Q: The target is a fungal-type protein kinase domain-containing protein from Sanghuangporus baumii, possibly just one domain of it.

Target sequence: MAIDLLEKETPLHRERFDWESFFYVICWTGTHYSNGVEIKTNALKTWDTDDDGTLSEVKQSVLFGVSRPNLRIRFTDFYKPLISSWIDDMQSMFLAADQARKKFVHAKAANPEEDTLGFYETLGGHVTWDKVWKILKN

Starting minibinder: SKSEEFMEELRERVSKIILKHRKQLTYYKKKYAELKQNPGEGSEEKMEEVLEEIRDLRKDFRKQLKELMKDIARRFQ

Structure prediction before any mutation:
């Protein structure tokens, strides 16, 4: 179950949502478009977008969890420079964030009264403006 | 090379979209926080209006990124 579904109230906006959306849009278009035209592909088929284009909590769990699509093979040739410039580093960032989330959930289960305020905003500081901005300068 | 020109153009255009989005989002998040700290008559309606603006900003952000990705492909292919 996605971590955000376990919260009492869904927050208005978390900084990491924008970066998850950014990553999704770049990966989806990088695998589904050639010469500006959509192509037929089964790349990222588990990432079916809702109408808002925001990653659902299920898609977020897939993004952070075991779903590490082989983007090097699935990106169309034109977009492949993005792999070494941005995508590899963003995947590493999201993987580290998912590892931190799993440790946090485990620790919370062991100490339910522990203050959890703020962790989910950036997943313990792993998905932040500063980190993404540095990656985008690559 | 074309690859270097592509990445330079992409960095520049993505940076503009991201900075604009962050600036706009910061404005509405501040407005929402002020309404929450100073509740009064009609503040819940005004807060709902701000939430809709934030939702629209997020949709615009994704749309601009998608269009940029497609436009840059047409320019550099």
């Amino acid at each position: 179950m996605a971590i955000d579904l376990l919260e009492k109230e869904t927050p208005l906006h978390r900084e990491r949502f924008d970066w998850e959306s950014f990553f999704y849009v770049i990966c989806w278009t990088g695998t589904h478009y050639s010469n500006g035209v959509e192509i037929k592909t089964n790349a990222l088929k588990t990432w079916d977008t809702d109408d808002d284009g925001t990653l659902s909590e299920v898609k977020q769990s897939v993004l952070f969890g075991v779903s590490r699509p082989n983007l090097r093979i699935r990106f169309t040739d034109f977009y492949k420079p993005l792999i070494s410039s941005w995508i590899d580093d963003m995947q590493s960032m999201f993987l580290a964030a998912d590892q931190a989330r799993k440790k946090f959930v485990h620790a919370k289960a062991a100490n339910p009264e522990e203050d959890t305020l703020g962790f989910y905003e950036t997943l313990g500081g792993h998905v932040t403006w500063d980190k993404v901005w540095k990656i985008l300068k690559n | 090379s074309k690859s270097e020109e592509f990445m330079e153009e992409l960095r520049e255009r993505v940076s503009k979209i991201i900075l604009k989005h962050r600036k706009q989002l910061t404005y509405y998040k501040k407005k929402y926080a002020e309404l929450k700290q100073n509740p009064g008559e009609g503040s819940e309606e005004k807060m709902e209006e701000v939430l809709e603006e934030i939702r629209d900003l997020r949709k615009d952000f994704r749309k601009q990124l998608k269009e940029l990705m497609k436009d840059i492909a047409r320019r550099f292919q």

A: All structures and outcomes here are model predictions, and none is an experimental measurement.

Q: What do F6M, M7I and R74H do in the binder?

A: They are predicted to destabilize the complex. In the first helix, F6 rests against target F78, P81 and L82, whereas methionine only grazes F78. I7 loses methionine's reach to target W86, and position 74 is peripheral either way. Thinner hydrophobic packing may explain the result. The starting design remains the running best.

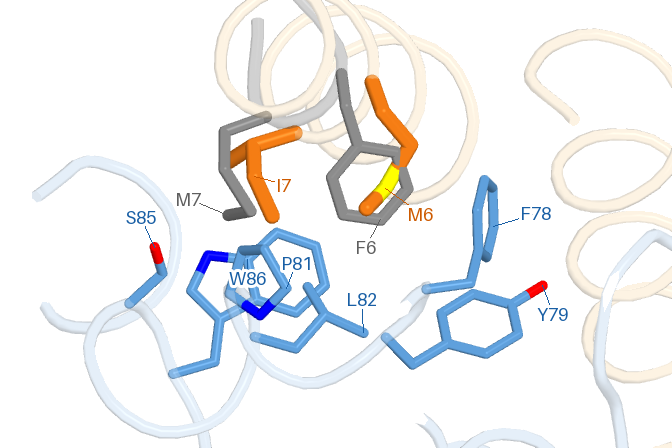
Binder M7I and F6M near target F78, P81, L82 and W86, with old side chains gray, new ones orange and target residues blue. The close-ups each come from a single predicted structure, whose polar contacts are dashed; the text follows the consensus of the predictions, so the two can differ.

Q: What about F6W, L19F and R22H?

A: This variant is predicted to stabilize the complex. The larger ring of W6 keeps phenylalanine's contacts and adds target Y79. F19 lies against target W129 and W133, as leucine did. H22 stays on target W129 and gains a hydrogen bond to E15. Both additions plausibly help, though neither is isolated. All three substitutions carry forward into the new running best.

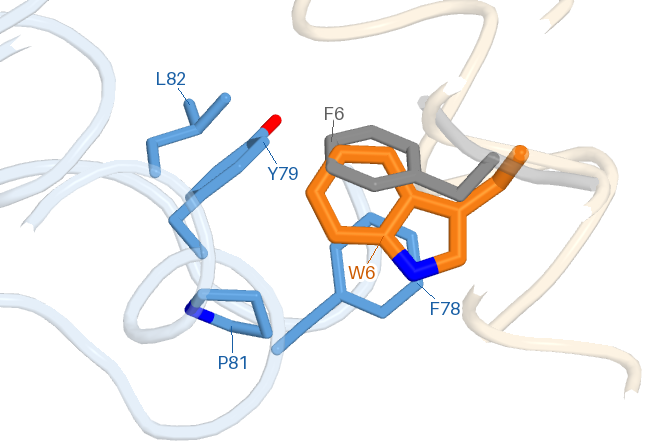
Binder F6W with target F78, Y79, P81 and L82.

Q: Next come M7Q, H22Y, L65D and I72F.

A: The prediction is strong destabilization, with no reliable binding arrangement. New contacts therefore cannot be read. In the running best, L65 sits against target F22, and putting a charged aspartate beside that ring is probably costly. H22Y may also disturb the bond to target E15.

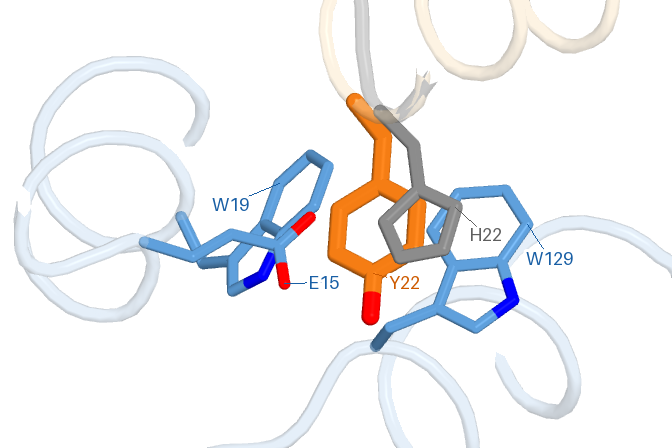
Binder H22Y, overlaid on the earlier design's pose, with target E15, W19 and W129.

Q: How do L10I, L25K, R58N and A73L fare?

A: They too are predicted to destabilize the complex greatly, leaving the binder's placement uncertain. R58, in the second helix, normally forms a salt bridge with target D18 and hydrogen bonds to the backbone of L12 and R14. Asparagine is shorter and uncharged, so it is unlikely to do both jobs, although the other substitutions may share the blame.

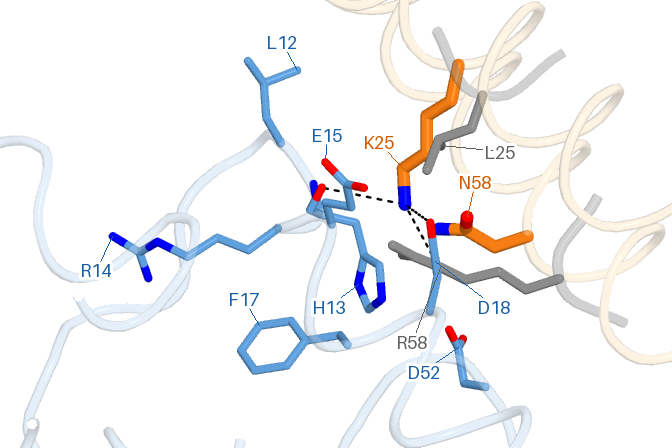
Binder R58N and L25K with target L12, H13, R14, E15 and D18.

Q: And R11A, L65K, I72T and F76I?

A: A large destabilization is predicted. Alanine gives up most of R11's packing on target L136 and K137. K65 finds a hydrogen bond to target S21, but brings a charge next to hydrophobic F22 and V25, probably a poor trade. T72 shifts from target F78 to Y79, while I76 keeps F78.

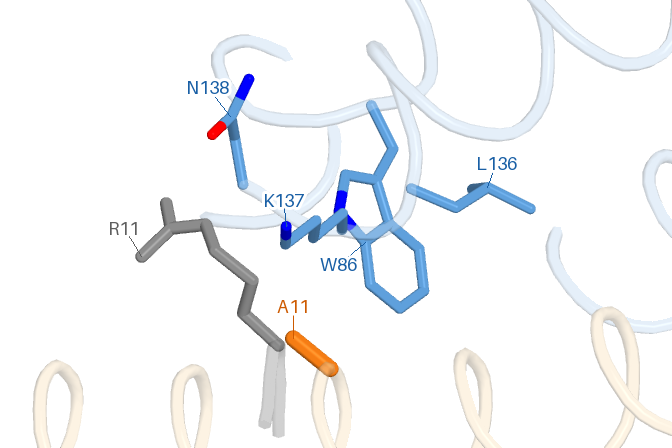
Binder R11A with target W86, L136, K137 and N138.

Q: What happens with I18V, H22K, R58Y and R62Y?

A: The complex is predicted to be much less stable. V18 and Y62 keep their predecessors' partners, and K22 exchanges the hydrogen bond to target E15 for a salt bridge. The clearest loss is at 58, where tyrosine bonds to target S21 but forfeits both the D18 salt bridge and the backbone bonds. That suggests arginine's charge and reach matter here.

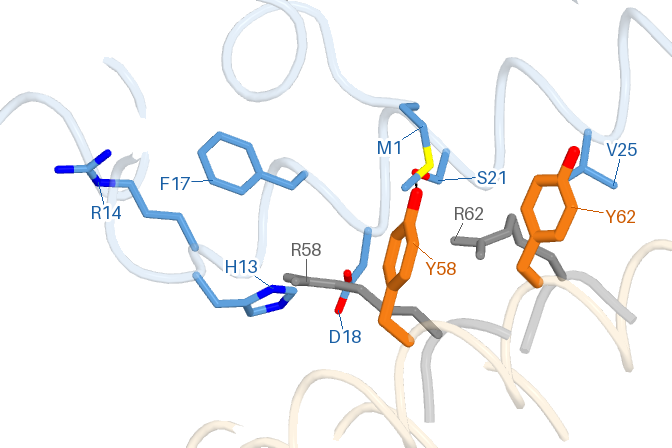
Binder R58Y and R62Y with target H13, R14, D18, S21 and V25.

Q: Take W6L, I18A, R62M and Q77N.

A: Predicted stability is essentially unchanged. L6 retains only target F78, and A18 keeps target W19 and W129 while losing F22, W133 and L136. M62 moves from target V25 to S21, and N77 lets go of the target loop at N35. Binder M7 and L10 pick up packing nearby, which may compensate, but the contacts do not fully explain this tolerance. The running best stays.

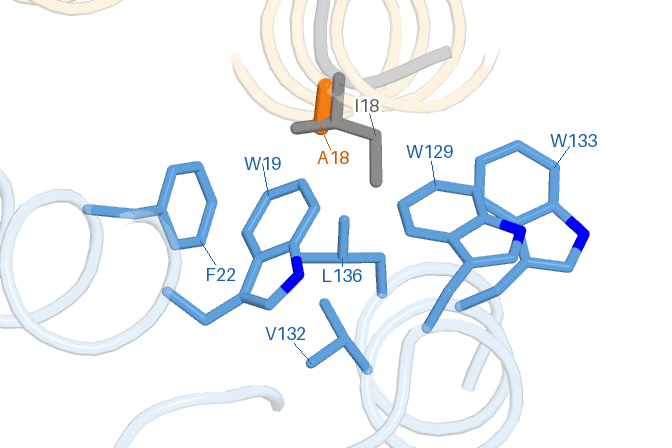
Binder I18A with target W19, F22, W129, W133 and L136.

Q: What is the result of F19L, H21Y and A73L?

A: They are predicted to destabilize the complex sharply. L19 and Y21 keep the same partners, though binder H22 loses target E15. Replacing the small A73 with leucine extends contact to target Y33, S34, G36 and Y79. That bulk may crowd the target loop rather than fill a pocket.

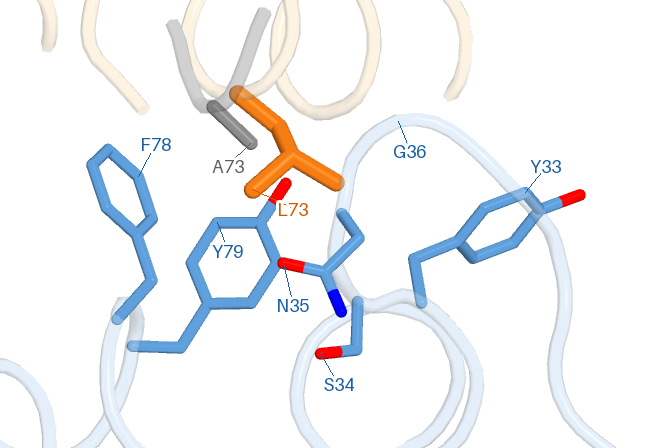
Binder A73L with target Y33, S34, G36, F78 and Y79.

Q: How about L65F, K66L and A73E?

A: This set is predicted to destabilize the complex. F65 still meets target F22, but binder I18 loses that contact, and L66 drops lysine's contact with target Y33. E73 hydrogen bonds to target Y79 and the backbone of N35 and G36. Those bonds may not repay the cost of confining a larger, charged side chain there.

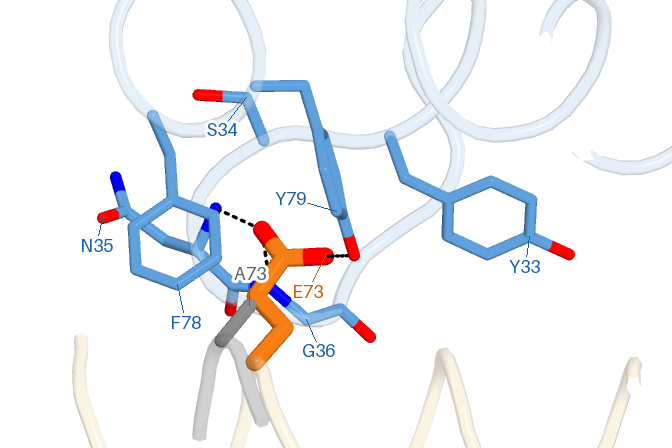
Binder A73E with target S34, N35, G36, F78 and Y79.

Q: Suppose W6L and I18A are combined with K29R.

A: No appreciable change in stability is predicted. The smaller residues at 6 and 18 shed the same contacts as before, with binder M7 and L10 again finding new partners. R29 preserves lysine's salt bridge to target E121 and adds a hydrogen bond to the backbone of H13. Gains and losses may cancel, and nothing carries forward.

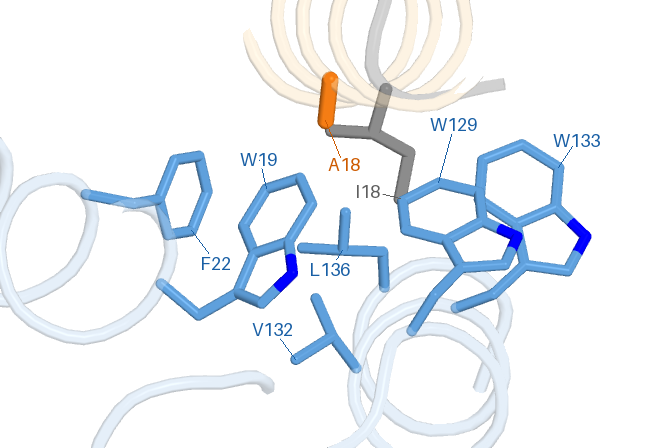
Binder I18A among target W19, F22, W129, V132, W133 and L136.

Q: What do V14T, R62E and K66S do?

A: They leave predicted stability about where it was. Threonine, similar in shape to valine, keeps target F22 and W86. E62 still touches target V25 and adds a hydrogen bond to S21, while S66 loses target Y33. Positive charge thus appears dispensable at 62 and 66, at least in this combination. The running best is retained.

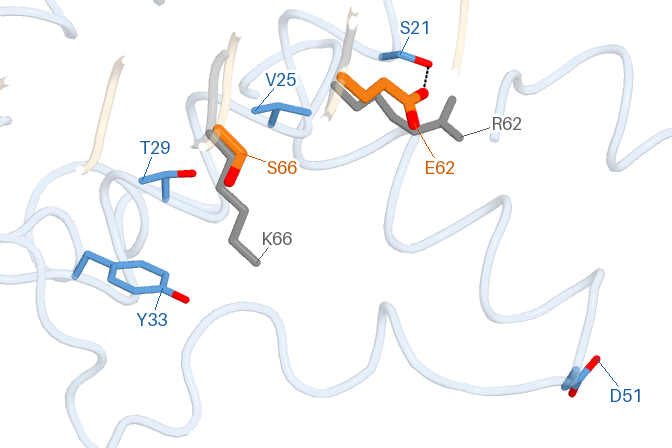
Binder R62E and K66S with target S21, V25, T29 and Y33.

Q: Next are W6V, F19Y, M69V and Q77L.

A: Heavy destabilization is predicted. M69 spans target I26, T29, Y79 and L82, whereas the short, branched valine reaches only T29. V6 keeps just target F78, L77 loses the hydrogen bonds to target N35, and Y19 keeps its partners. Similar losses at 6 and 77 were tolerated earlier, which makes M69V the leading suspect.

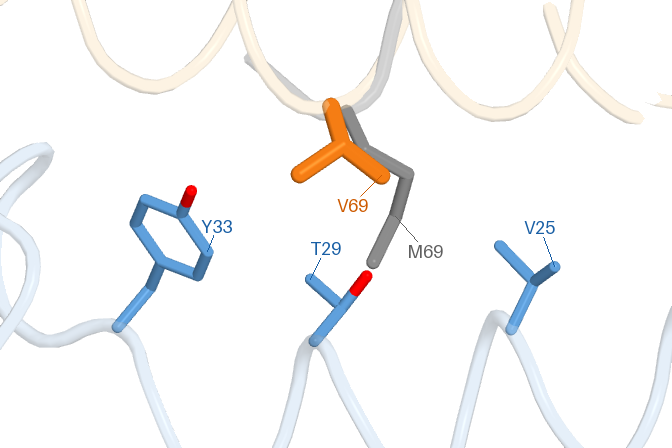
Binder M69V with target V25, T29 and Y33, the old binder overlaid on the new pose.

Q: And I18Y, R58W, F76M and Q77I?

A: These are predicted to destabilize the complex severely, and no dependable pose emerges. I18 is surrounded by target W19, F22, W129, W133 and L136, where tyrosine may not fit. Tryptophan at 58 cannot form arginine's salt bridge to target D18. Both explanations rest only on the running best's structure.

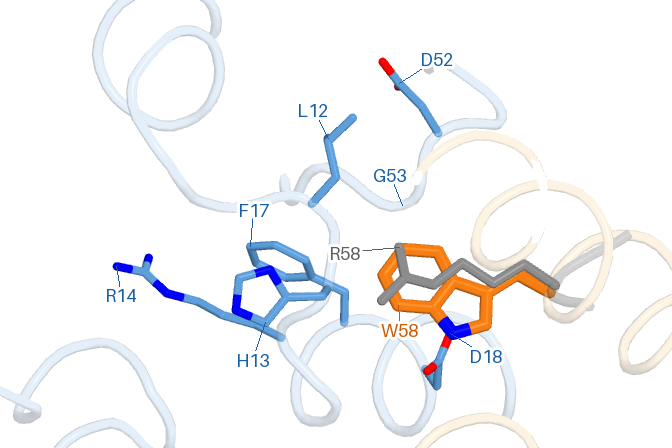
Binder R58W, superimposed on the earlier design's pose, with target L12, H13, R14 and D18.

Q: What follows from H21Y, R55K and R62I?

A: The variant is predicted to destabilize the complex. Y21 keeps the hydrogen bond to target D18, I62 stays on target V25, and K55 loses only a glancing contact with target L12. Packing around target H13 and E15 shifts, but these modest changes offer no clear explanation.

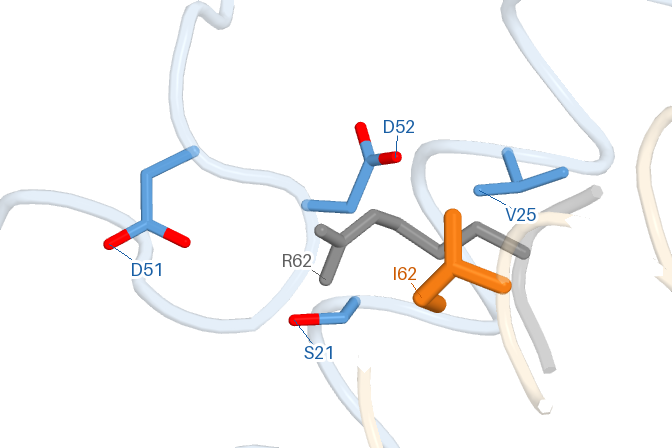
Binder R62I with target S21, V25, D51 and D52.

Q: Consider R11M, H22Y, L65I and I72V.

A: Together they bring a large predicted destabilization. Y22 keeps target W129 but loses histidine's hydrogen bond to E15. M11 trades target K137 for W86, and V72 hardly reaches target F78. I65 adds target V25 alongside F22, so the losses at the other positions seem likelier causes.

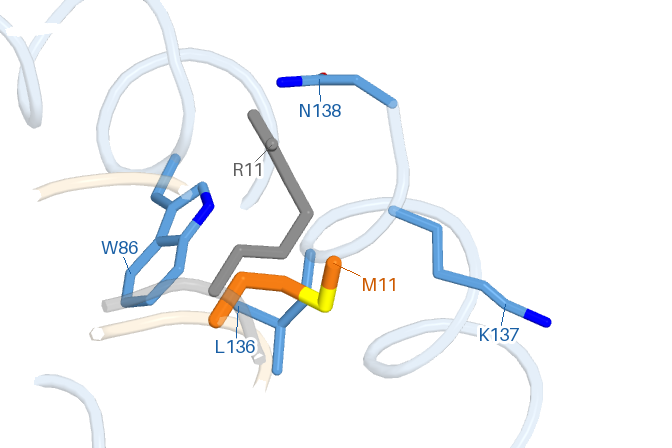
Binder R11M with target W86, L136, K137 and N138.

Q: What about F19A, K29R, L65I and A73G?

A: They are predicted to stabilize the complex. R29 keeps the salt bridge to target E121 and hydrogen bonds to both the backbone and side chain of H13. I65 extends from target F22 to V25 and I26. Glycine at 73 may let the target loop settle closer, and binder Q77 gains a bond to target S34. A19 only brushes target W129 and W133, so a ring there seems unnecessary.

K29R and L65I each appeared earlier in variants that did not improve, so the credit cannot be assigned to one substitution. All four enter the running best.

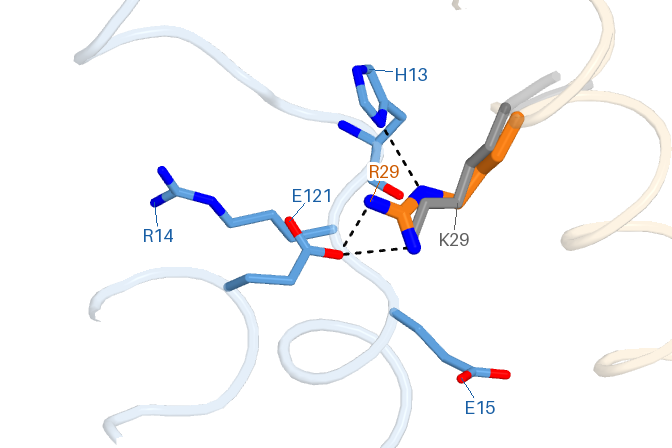
Binder K29R with target H13, R14, E15 and E121.

Q: How do H22I, L25K, I54L and I65M compare with that?

A: Predicted stability falls steeply. I22 loses both of histidine's partners, target E15 and W129, and M65 no longer reaches target I26. L54 stays on target H13. K25 leaves target E15 and forms a salt bridge with D18, which apparently does not offset the losses.

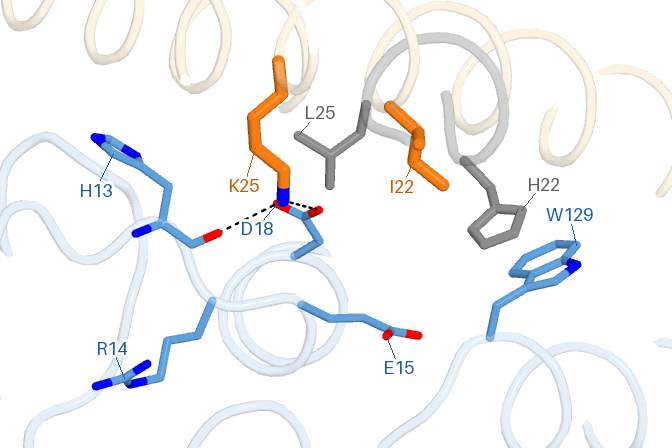
Binder L25K and H22I with target H13, E15, D18 and W129.

Q: And R58L, F61L and K70M?

A: They are predicted to destabilize the complex. L58 still touches target D18, but without the salt bridge or the backbone bonds to L12 and R14. F61 covers target D18, W19 and F22, whereas leucine makes only faint contact. M70 keeps target Y33. Lost polar anchoring and looser packing probably both contribute, and the running best stands.

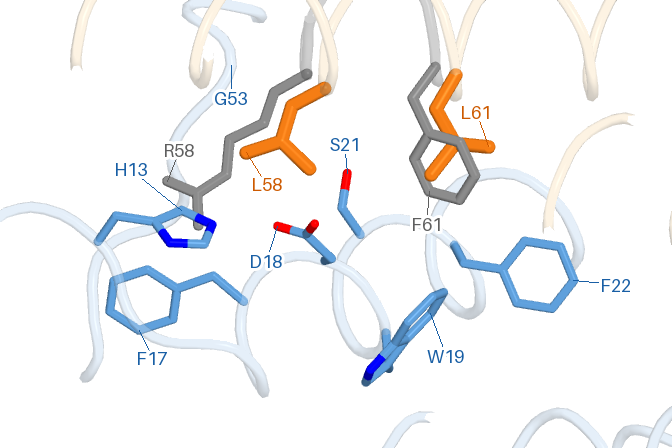
Binder R58L and F61L with target H13, D18, W19 and F22.

Q: Which design is best overall?

A: It carries F6W, L19A, R22H, K29R, L65I and A73G relative to the start, and is predicted to form a far more stable complex, with a confidently modelled interface.

Final sequence: SKSEEWMEELRERVSKIIAKHHKQLTYYRKKYAELKQNPGEGSEEKMEEVLEEIRDLRKDFRKQIKELMKDIGRRFQ

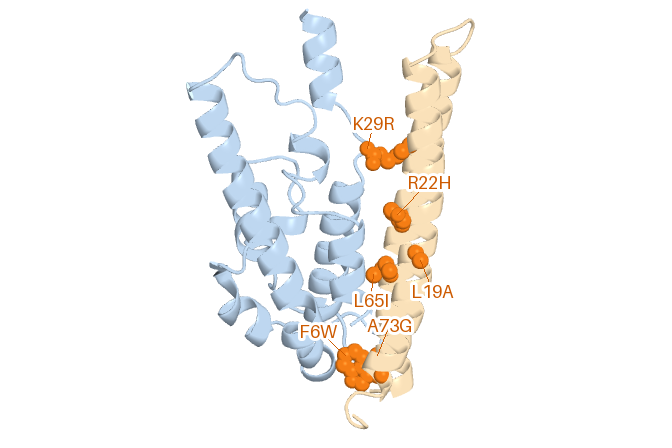
The final complex, with the target pale blue, the binder pale orange and side chains that differ from the start as orange spheres.

Q: What does this target want from a binder?

A: The predictions favor two helices covering a hydrophobic surface, with polar anchors beside it. Binder W6, L10, I72 and F76 cover the target patch of F78, P81, L82 and W86. I18, F61 and I65 gather around target F22, and the long M69 reaches from target I26 to L82. Smaller side chains can be tolerated at 6, 18 and 19, and position 62 can accept either charge.

The favored anchors are R58 for target D18 and the nearby backbone, H22 for target E15 and W129, and R29 for target H13 and E121. Every variant replacing R58 or H22 is predicted to be less stable. Position 73 appears to need glycine or alanine.

Because the substitutions came in groups, each preference is an inference. The predictions argue against charge at 65, bulk at 73, shortening F61 or M69, and giving up an anchor for new contacts elsewhere.